# Tuning an antibody against a bacterial nucleotidyltransferase

The target is a predicted bacterial nucleotidyltransferase, or possibly one domain of it. The binding site spans an acid-rich stretch of loops and strands, with hydrophobic residues and helices alongside.

Target sequence: MNHGLSEKTVEEIKGIFREHAEIDQAILYGSRAKGSYDAGSDIDIALVGNSLSLKDLLQIRIEIESLNLPYTVDLVLYHNIQSQDLIDHMNRVGRVIYDRDSRVK

Starting antibody Fv: VH: QVQLEQSGAEVKKPGSSVKVSCKASGPNFSRYLISWVRQAPGQGLEWMGRIFPMFGTTNYAQKFQGRVTFTADKSTATSYMELRSLKSEDTAVYYCARVDVSSDQTGMDVWGLGTTVTVSS VL: DIVMTQSPLSLPVIPGEPASISCRSSQSLLSRNGKNFLDWYLQKPGQSPQLLIYLASNRASGVPDRFSGSGSGTDFTLTISRVEAEDVGVYYCLQRLQTPAYTFGGGTKLEIK

Folding the sequences together gives this model.
Amino acid sequence: MNHGLSEKTVEEIKGIFREHAEIDQAILYGSRAKGSYDAGSDIDIALVGNSLSLKDLLQIRIEIESLNLPYTVDLVLYHNIQSQDLIDHMNRVGRVIYDRDSRVK
Amino acid sequence: QVQLEQSGAEVKKPGSSVKVSCKASGPNFSRYLISWVRQAPGQGLEWMGRIFPMFGTTNYAQKFQGRVTFTADKSTATSYMELRSLKSEDTAVYYCARVDVSSDQTGMDVWGLGTTVTVSS
Amino acid sequence: DIVMTQSPLSLPVIPGEPASISCRSSQSLLSRNGKNFLDWYLQKPGQSPQLLIYLASNRASGVPDRFSGSGSGTDFTLTISRVEAEDVGVYYCLQRLQTPAYTFGGGTKLEIK
């Protein structure tokens, strides 16, 4: 993936997502999905899963913060996005970094 | 308001393939997960897999892995299921069904009318 | 794969009386966050399936309130408080916890006497 994150960082984040069956997919968007990032760029992730609550999102945030990553990880719930511009952005440049239904060996 | 229109019935010979279409009416096709479910005569429902058309990502039940391909065309809001190397036991009604990932309902809340595929020599 | 077992296989009822359909899974469907990944569907004669209940207990839009779902973990129940003639058909439970093989129960046929 051309998002400027180490394989270890991505796997640590995905490890947290695996513990939450409510997450169907995680979509990377923003500058890292476009390839226009710098070293300090945020990690913008939309969580797809329409059974996800705000309580679930807050818990996931807490768990990701415990990783002590040198990045700000911004999480949003996909079903809460009201901006059509953001939806269109994800359609163009979004990258699926986690898929619950995917078989990974 | 959303409807899934499926292609018509098919009669096929063993060893051939079939491609069933599923066209969604209404907006926001990019937000659907499209599942395919089949039902053999007198039998229950069997989940075959799903596609997320926004990214073209697919998941197939192990029983069908290698024989089925799901595709989607976002410009026409149409999903397709192609089943290859048909056998008589593939005779069934094939349904498409959606999950709207932006909805608070998490199940398959809209279904097509089904496409009957008959495999006989 | 998670095995879904429904009972009874056939359920003849008198209109106006209650009905109860059982679904049991070989493994717990309860997530870490307290959600049961179990849905109920009805297939009326000659029709496509329709969603009745999602996440064990939530009625889908447009479903009459005489339908209710209950249970947790491995044991789930669909209850119809007062059966009507239009409720005839085959009822299926579906587990959505284990991927990639979501599995349906074998079905329960509800018939009016």

Every structure and binding effect here is computed, not observed. Antibody residues are marked HC (heavy chain) or LC (light chain) and numbered sequentially along each chain; unmarked residues belong to the target. Each step mutates the current lead, initially the starting antibody.

## Step 1: CDR-H2, L1 and L3

Q: Is HC R50K + LC F37Y + LC L97V a gain or a loss for binding?

A: A large predicted loss. Originally, HC Arg50 forms salt bridges with Asp99 and Asp101, LC Phe37 rests against Ala21 and Glu22, and LC Leu97 makes a backbone hydrogen bond to Arg100. The variant cannot be placed reliably, and no single mutation can be blamed.

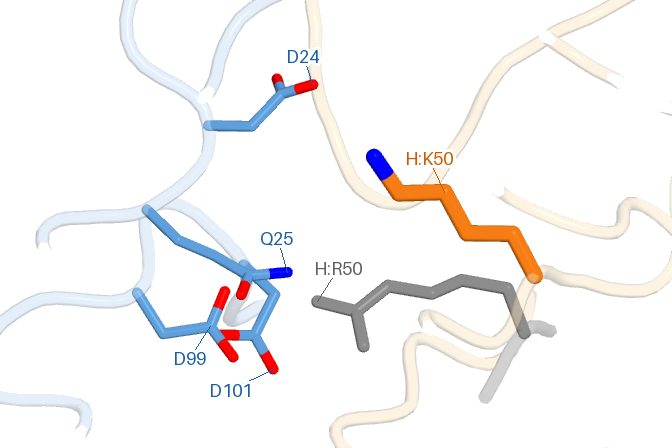
HC R50K near Asp99 and Asp101, with the old side chain gray, the new one orange and target residues blue. Only one of the repeated predictions is pictured each time, with dashes for its possible hydrogen bonds; the discussion ignores those that don't recur across predictions.

## Step 2: CDR-L3

Q: Does LC L97Q reduce affinity?

A: Yes, predicted affinity falls sharply, and no trustworthy pose emerges. Glutamine could make the same backbone bond to Arg100, so that contact doesn't explain the result. Perhaps leucine helps shape the loop.

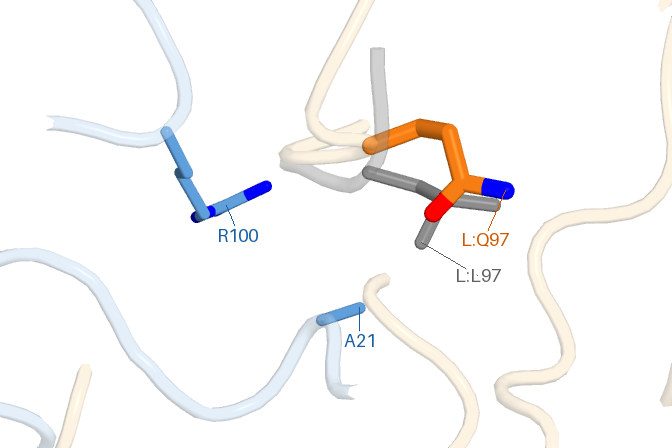
LC L97Q near Ala21 and Arg100.

## Step 3: CDR-H2, L1 and L3

Q: Which way does HC M54L + LC F37K + LC T99H shift affinity?

A: Far downward, by prediction. The replaced residues contact three patches: HC Met54 meets Tyr78 and Asn91, LC Phe37 meets Ala21 and Glu22, and LC Thr99 meets Arg100 and Asp101. With the pose again uncertain, the cause stays open.

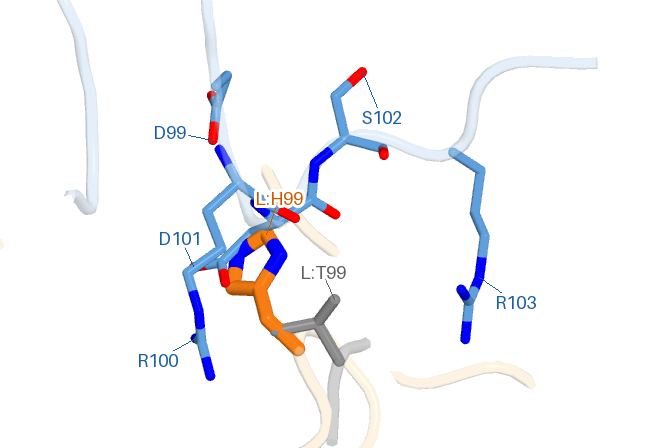
LC T99H, laid onto the earlier design's pose, near Arg100 and Asp101.

## Step 4: CDR-H2

Q: Would HC N59T make a stronger or weaker binder?

A: Stronger, the prediction says, and it becomes the current lead. Threonine still sits against Asp101 but gives up asparagine's hydrogen bond to that residue's backbone. The bond appears dispensable, though the contacts don't explain the gain.

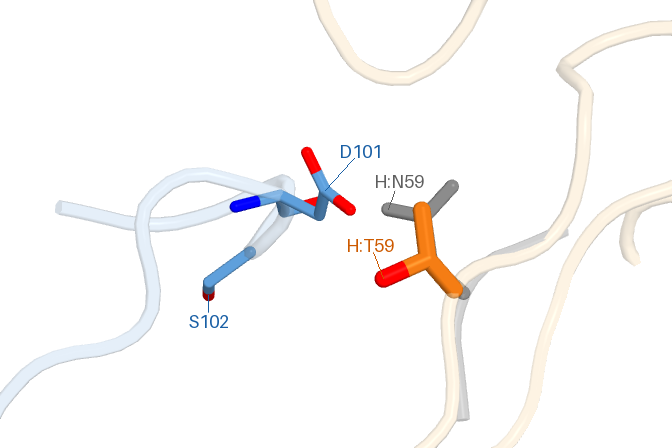
HC N59T near Asp101 and Ser102.

## Step 5: CDR-H1 and H3

Q: Is HC L33S + HC T106S deleterious to binding?

A: No, it is predicted to help, and both mutations carry forward. HC Leu33 only grazes Asp24, and serine makes no lasting contact. HC Ser106 keeps Asn50 but releases Ser51, while HC Arg31 gains a hydrogen bond to Gln84. Neither mutation can be credited alone.

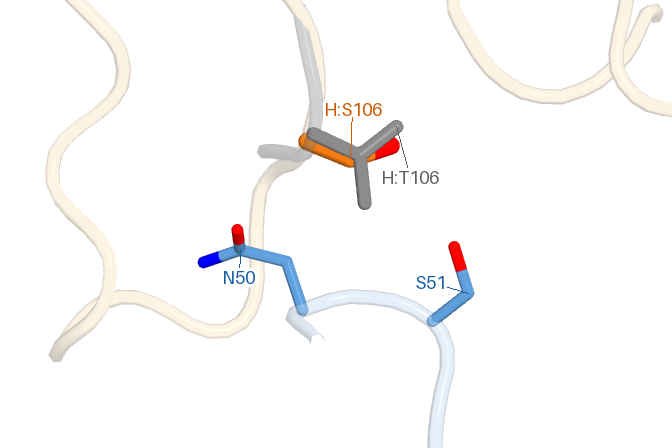
HC T106S near Asn50 and Ser51.

## Step 6: CDR-H1 and H2

Q: Does HC S33L + HC F52L improve on the current lead?

A: No, predicted binding weakens. Neither residue at HC 33 holds the target. HC Phe52 lies against Gln25, which leucine hardly reaches, and the HC Arg31 bond to Gln84 disappears. The flat ring may cover glutamine better.

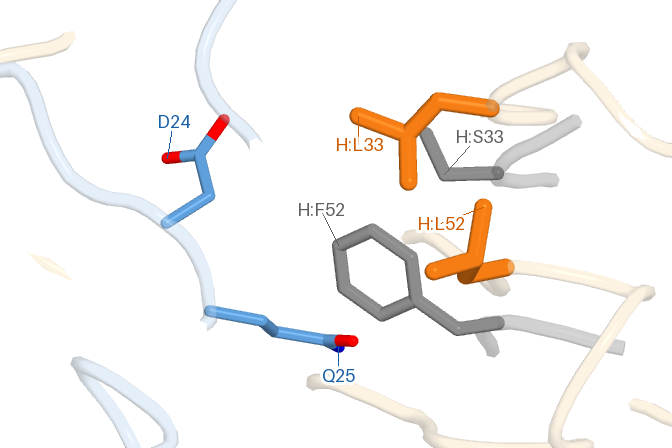
HC F52L + HC S33L near Asp24 and Gln25.

## Step 7: CDR-H1, H3 and L3

Q: Is HC S33L + HC V99R + LC R96G a gain or a loss?

A: A predicted gain, and the new lead. Where valine only brushes Asn50, HC Arg99 packs against it, hydrogen-bonds to it and forms a salt bridge with Asp24. HC Arg50 switches from Asp24 to Asp99, so each arginine has its own acidic partner.

LC Gly96 preserves the backbone bond to Arg100, and the restored HC Leu33 makes no steady contact. The new salt bridge is a tempting explanation, but three mutations share this result.

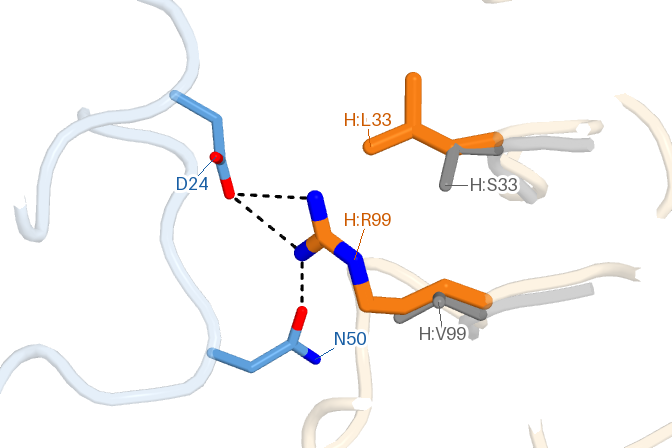
HC V99R + HC S33L near Asp24 and Asn50.

## Step 8: CDR-H3 and L3

Q: Does HC V101F + LC T99Y reduce affinity?

A: No, predicted affinity holds steady, so the lead stays. HC Phe101 adds Asp24 to valine's contacts with Val48 and Tyr78. LC Tyr99 keeps Asp101 and reaches Arg103, but loses threonine's hold on Arg100. Several neighboring contacts also fade, so the extra bulk seems merely to trade contacts.

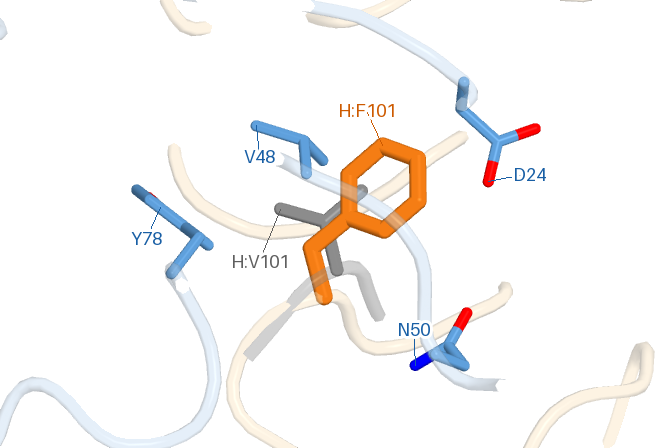
HC V101F near Asp24, Val48 and Tyr78.

## Step 9: CDR-H2 and L3

Q: Which way does HC M54V + LC P100D shift affinity?

A: Downward, in the model. The shorter HC Val54 keeps Asn91 but loses Tyr78. LC Asp100 adds a salt bridge to proline's packing against Arg103, yet LC Tyr102 loses its hydrogen bonds to Arg100 and Asp101. Methionine's reach or proline's rigidity may matter more than the new charge pair.

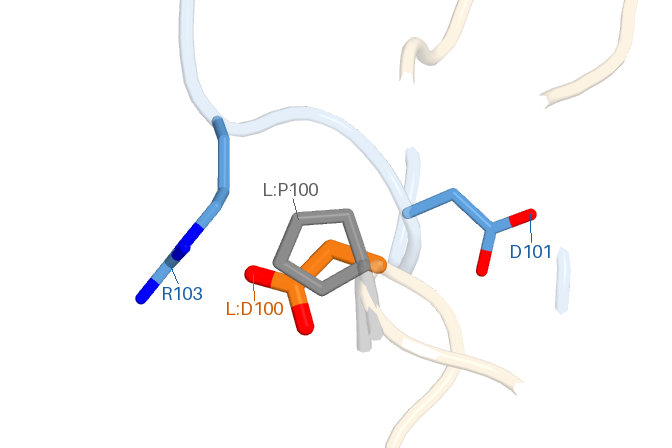
LC P100D near Asp101 and Arg103.

## Step 10: CDR-H1 and H2

Q: Would HC S30Y + HC F52L make a stronger or weaker binder?

A: Weaker, by prediction. HC Tyr30 packs against Ile87 and Asn91, where serine only skims Asn91. HC Leu52 keeps Gln25 here, but HC Gln105 loses its backbone bond to Asn50. The added surface doesn't rescue the pair.

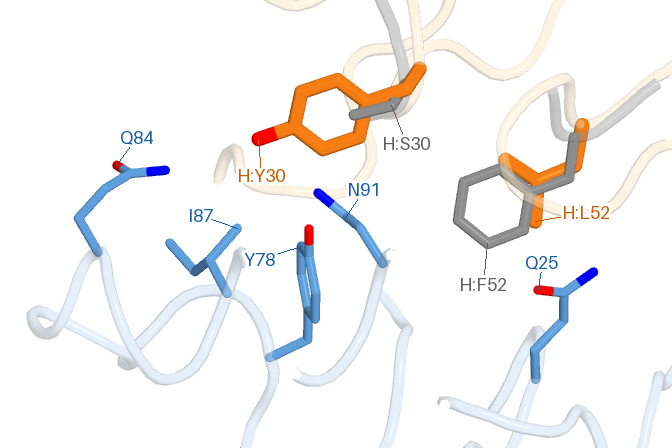
HC S30Y + HC F52L near Gln25, Ile87 and Asn91.

## Step 11: CDR-L1

Q: Is LC K35R deleterious to binding?

A: No, it is predicted to be neutral and is not kept. Arginine reproduces lysine's salt bridges to Glu22 and Asp56 and its bond to the Ser51 backbone, though neighboring contacts shift. Either positive side chain seems to suit this acidic pair.

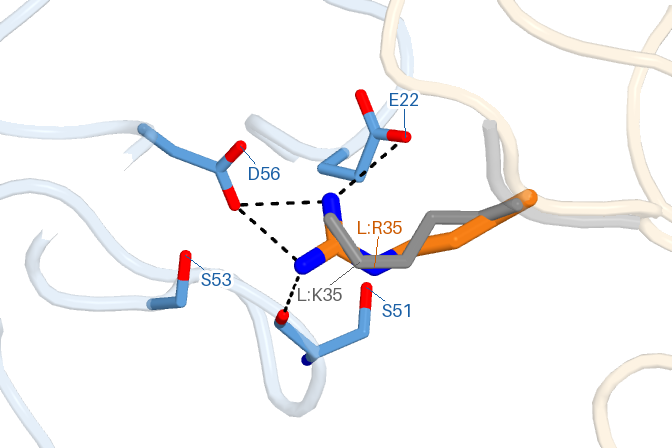
LC K35R near Glu22, Ser51 and Asp56.

## Step 12: CDR-H3 and L1

Q: Does HC S103G + LC S31E improve on the current lead?

A: No, it is a large predicted setback. HC Gly103 retains the backbone bond to Asn50. LC Glu31 touches Ala21 but replaces serine's hydrogen bond to Glu22 with a nearby negative charge. Neighbors also lose bonds to Glu19, His20 and Asn50. Repulsion is a plausible cause, although glycine could also loosen CDR-H3.

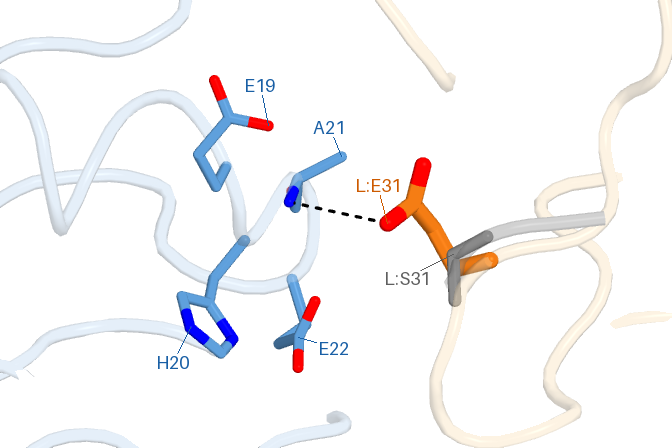
LC S31E near Glu19, His20, Ala21 and Glu22.

## Step 13: CDR-H2

Q: Is HC F52L alone a gain or a loss?

A: A predicted loss. Leucine scarcely meets Gln25, and LC Arg32 loses its salt bridge to Glu19. Isolating the mutation supports a role for the ring and suggests its removal contributes to steps 6 and 10.

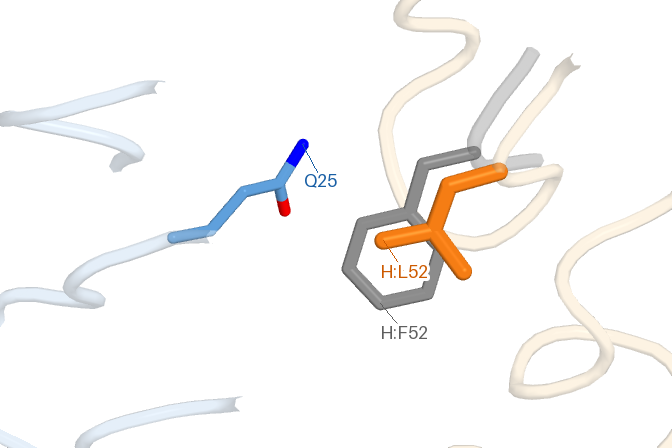
HC F52L near Gln25.

## Step 14: CDR-H1, H2 and H3

Q: Does HC S30Y + HC F52L + HC R99V reduce affinity?

A: No, predicted affinity is about level, and the lead stays. HC Tyr30 gains Ile87 and Asn91, while HC Leu52 largely releases Gln25. HC Val99 gives up arginine's bonds to Asp24 and Asn50, but HC Arg50 moves from Asp99 to Asp24, and HC Thr59 hydrogen-bonds to Asp101.

This rearrangement may compensate. Since adding HC R99V erases step 10's deficit, that arginine's value appears to depend on context.

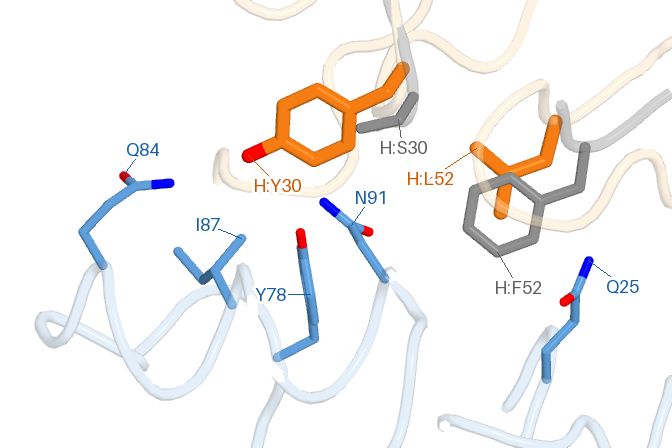
HC S30Y + HC F52L near Gln25, Ile87 and Asn91.

## Step 15: CDR-H1

Q: Which way does HC S30Y alone shift affinity?

A: Neither way, by prediction, so it is left out. Tyrosine again reaches Ile87 and Asn91, while the LC Arg32 bridge to Glu19 drops away. Covering more of this helix brings no evident benefit.

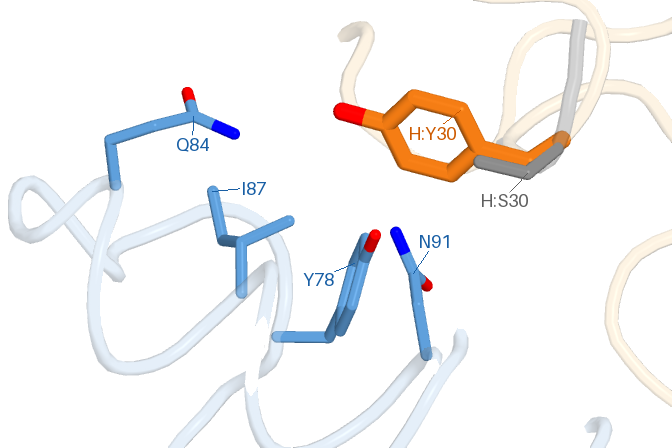
HC S30Y near Ile87 and Asn91.

## Step 16: CDR-H1, H3 and L3

Q: Would HC R31Y + HC V101I + LC L97M make a stronger or weaker binder?

A: Weaker, the model suggests. Each keeps its old contacts and adds one: HC Tyr31 bonds to the Ile81 backbone, HC Ile101 touches Asn50, and LC Met97 touches Ala21. Among shifts elsewhere, HC Met54 loses Tyr78, HC Phe55 loses Gly94, and LC Asn33 stops packing against Asp56. The new contacts may displace better ones.

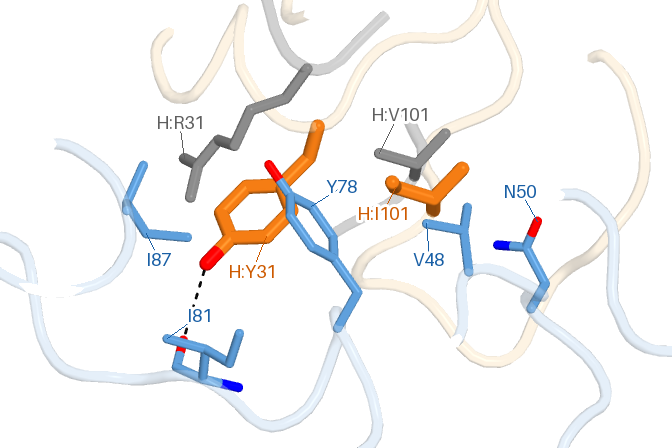
HC V101I + HC R31Y near Asn50, Tyr78 and Ile81.

## Step 17: CDR-H2 and L1

Q: Is HC T59V + LC R32K deleterious to binding?

A: No, it is predicted to be neutral, leaving the lead unchanged. HC Val59 sits against Asp101 as threonine does, suggesting the hydroxyl is optional. LC Lys32 keeps the salt bridge to Glu19 but loses arginine's packing there and its bridge to Glu63.

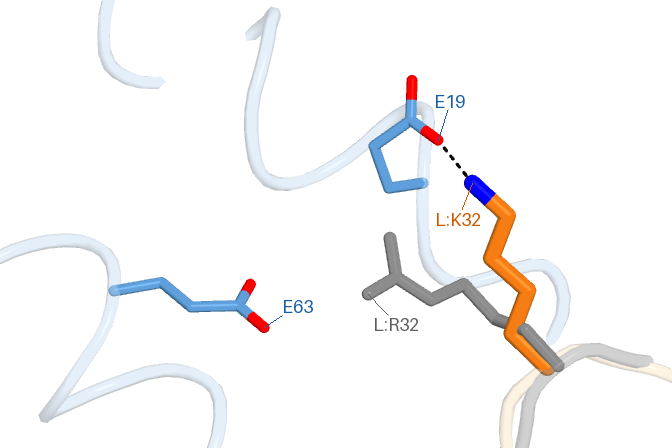
LC R32K near Glu19 and Glu63.

## What this target wants

The best design comes from step 7 and carries HC N59T + HC V99R + HC T106S + LC R96G. It is predicted to bind far better than the start, with a confidently modelled interface.

Final sequence: VH: QVQLEQSGAEVKKPGSSVKVSCKASGPNFSRYLISWVRQAPGQGLEWMGRIFPMFGTTTYAQKFQGRVTFTADKSTATSYMELRSLKSEDTAVYYCARRDVSSDQSGMDVWGLGTTVTVSS VL: DIVMTQSPLSLPVIPGEPASISCRSSQSLLSRNGKNFLDWYLQKPGQSPQLLIYLASNRASGVPDRFSGSGSGTDFTLTISRVEAEDVGVYYCLQGLQTPAYTFGGGTKLEIK

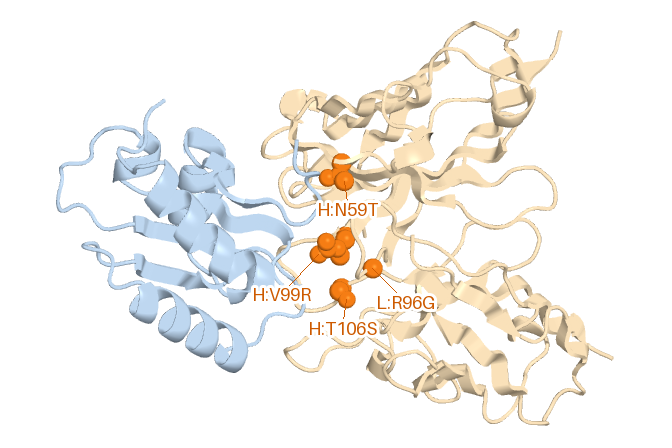
The final complex, with the target pale blue, the binder pale orange and side chains that differ from the start as orange spheres.

The predictions favor positive and polar groups facing the target's acids. HC Arg50 and HC Arg99 serve Asp99, Asp101 and Asp24, although HC Arg99 is replaceable in one combination. Lysine or arginine at LC 32 and LC 35 suits Glu19, Glu22 and Asp56, with LC Ser31 and LC Asn33 supplying hydrogen bonds.

They also favor a ring at HC 52 against Gln25 and a small branched residue at HC 59 against Asp101. HC Met54, HC Phe55 and HC Val101 provide hydrophobic packing around Tyr78, Val96 and Val48, while backbone bonds tie CDR-H3 to Asn50 and CDR-L3 to Arg100.

The predictions argue against glutamine at LC 97 and, less certainly, against negative charge beside Glu22 or replacing LC Phe37 or LC Pro100. Extra bulk earns no predicted gain simply by touching more of the target.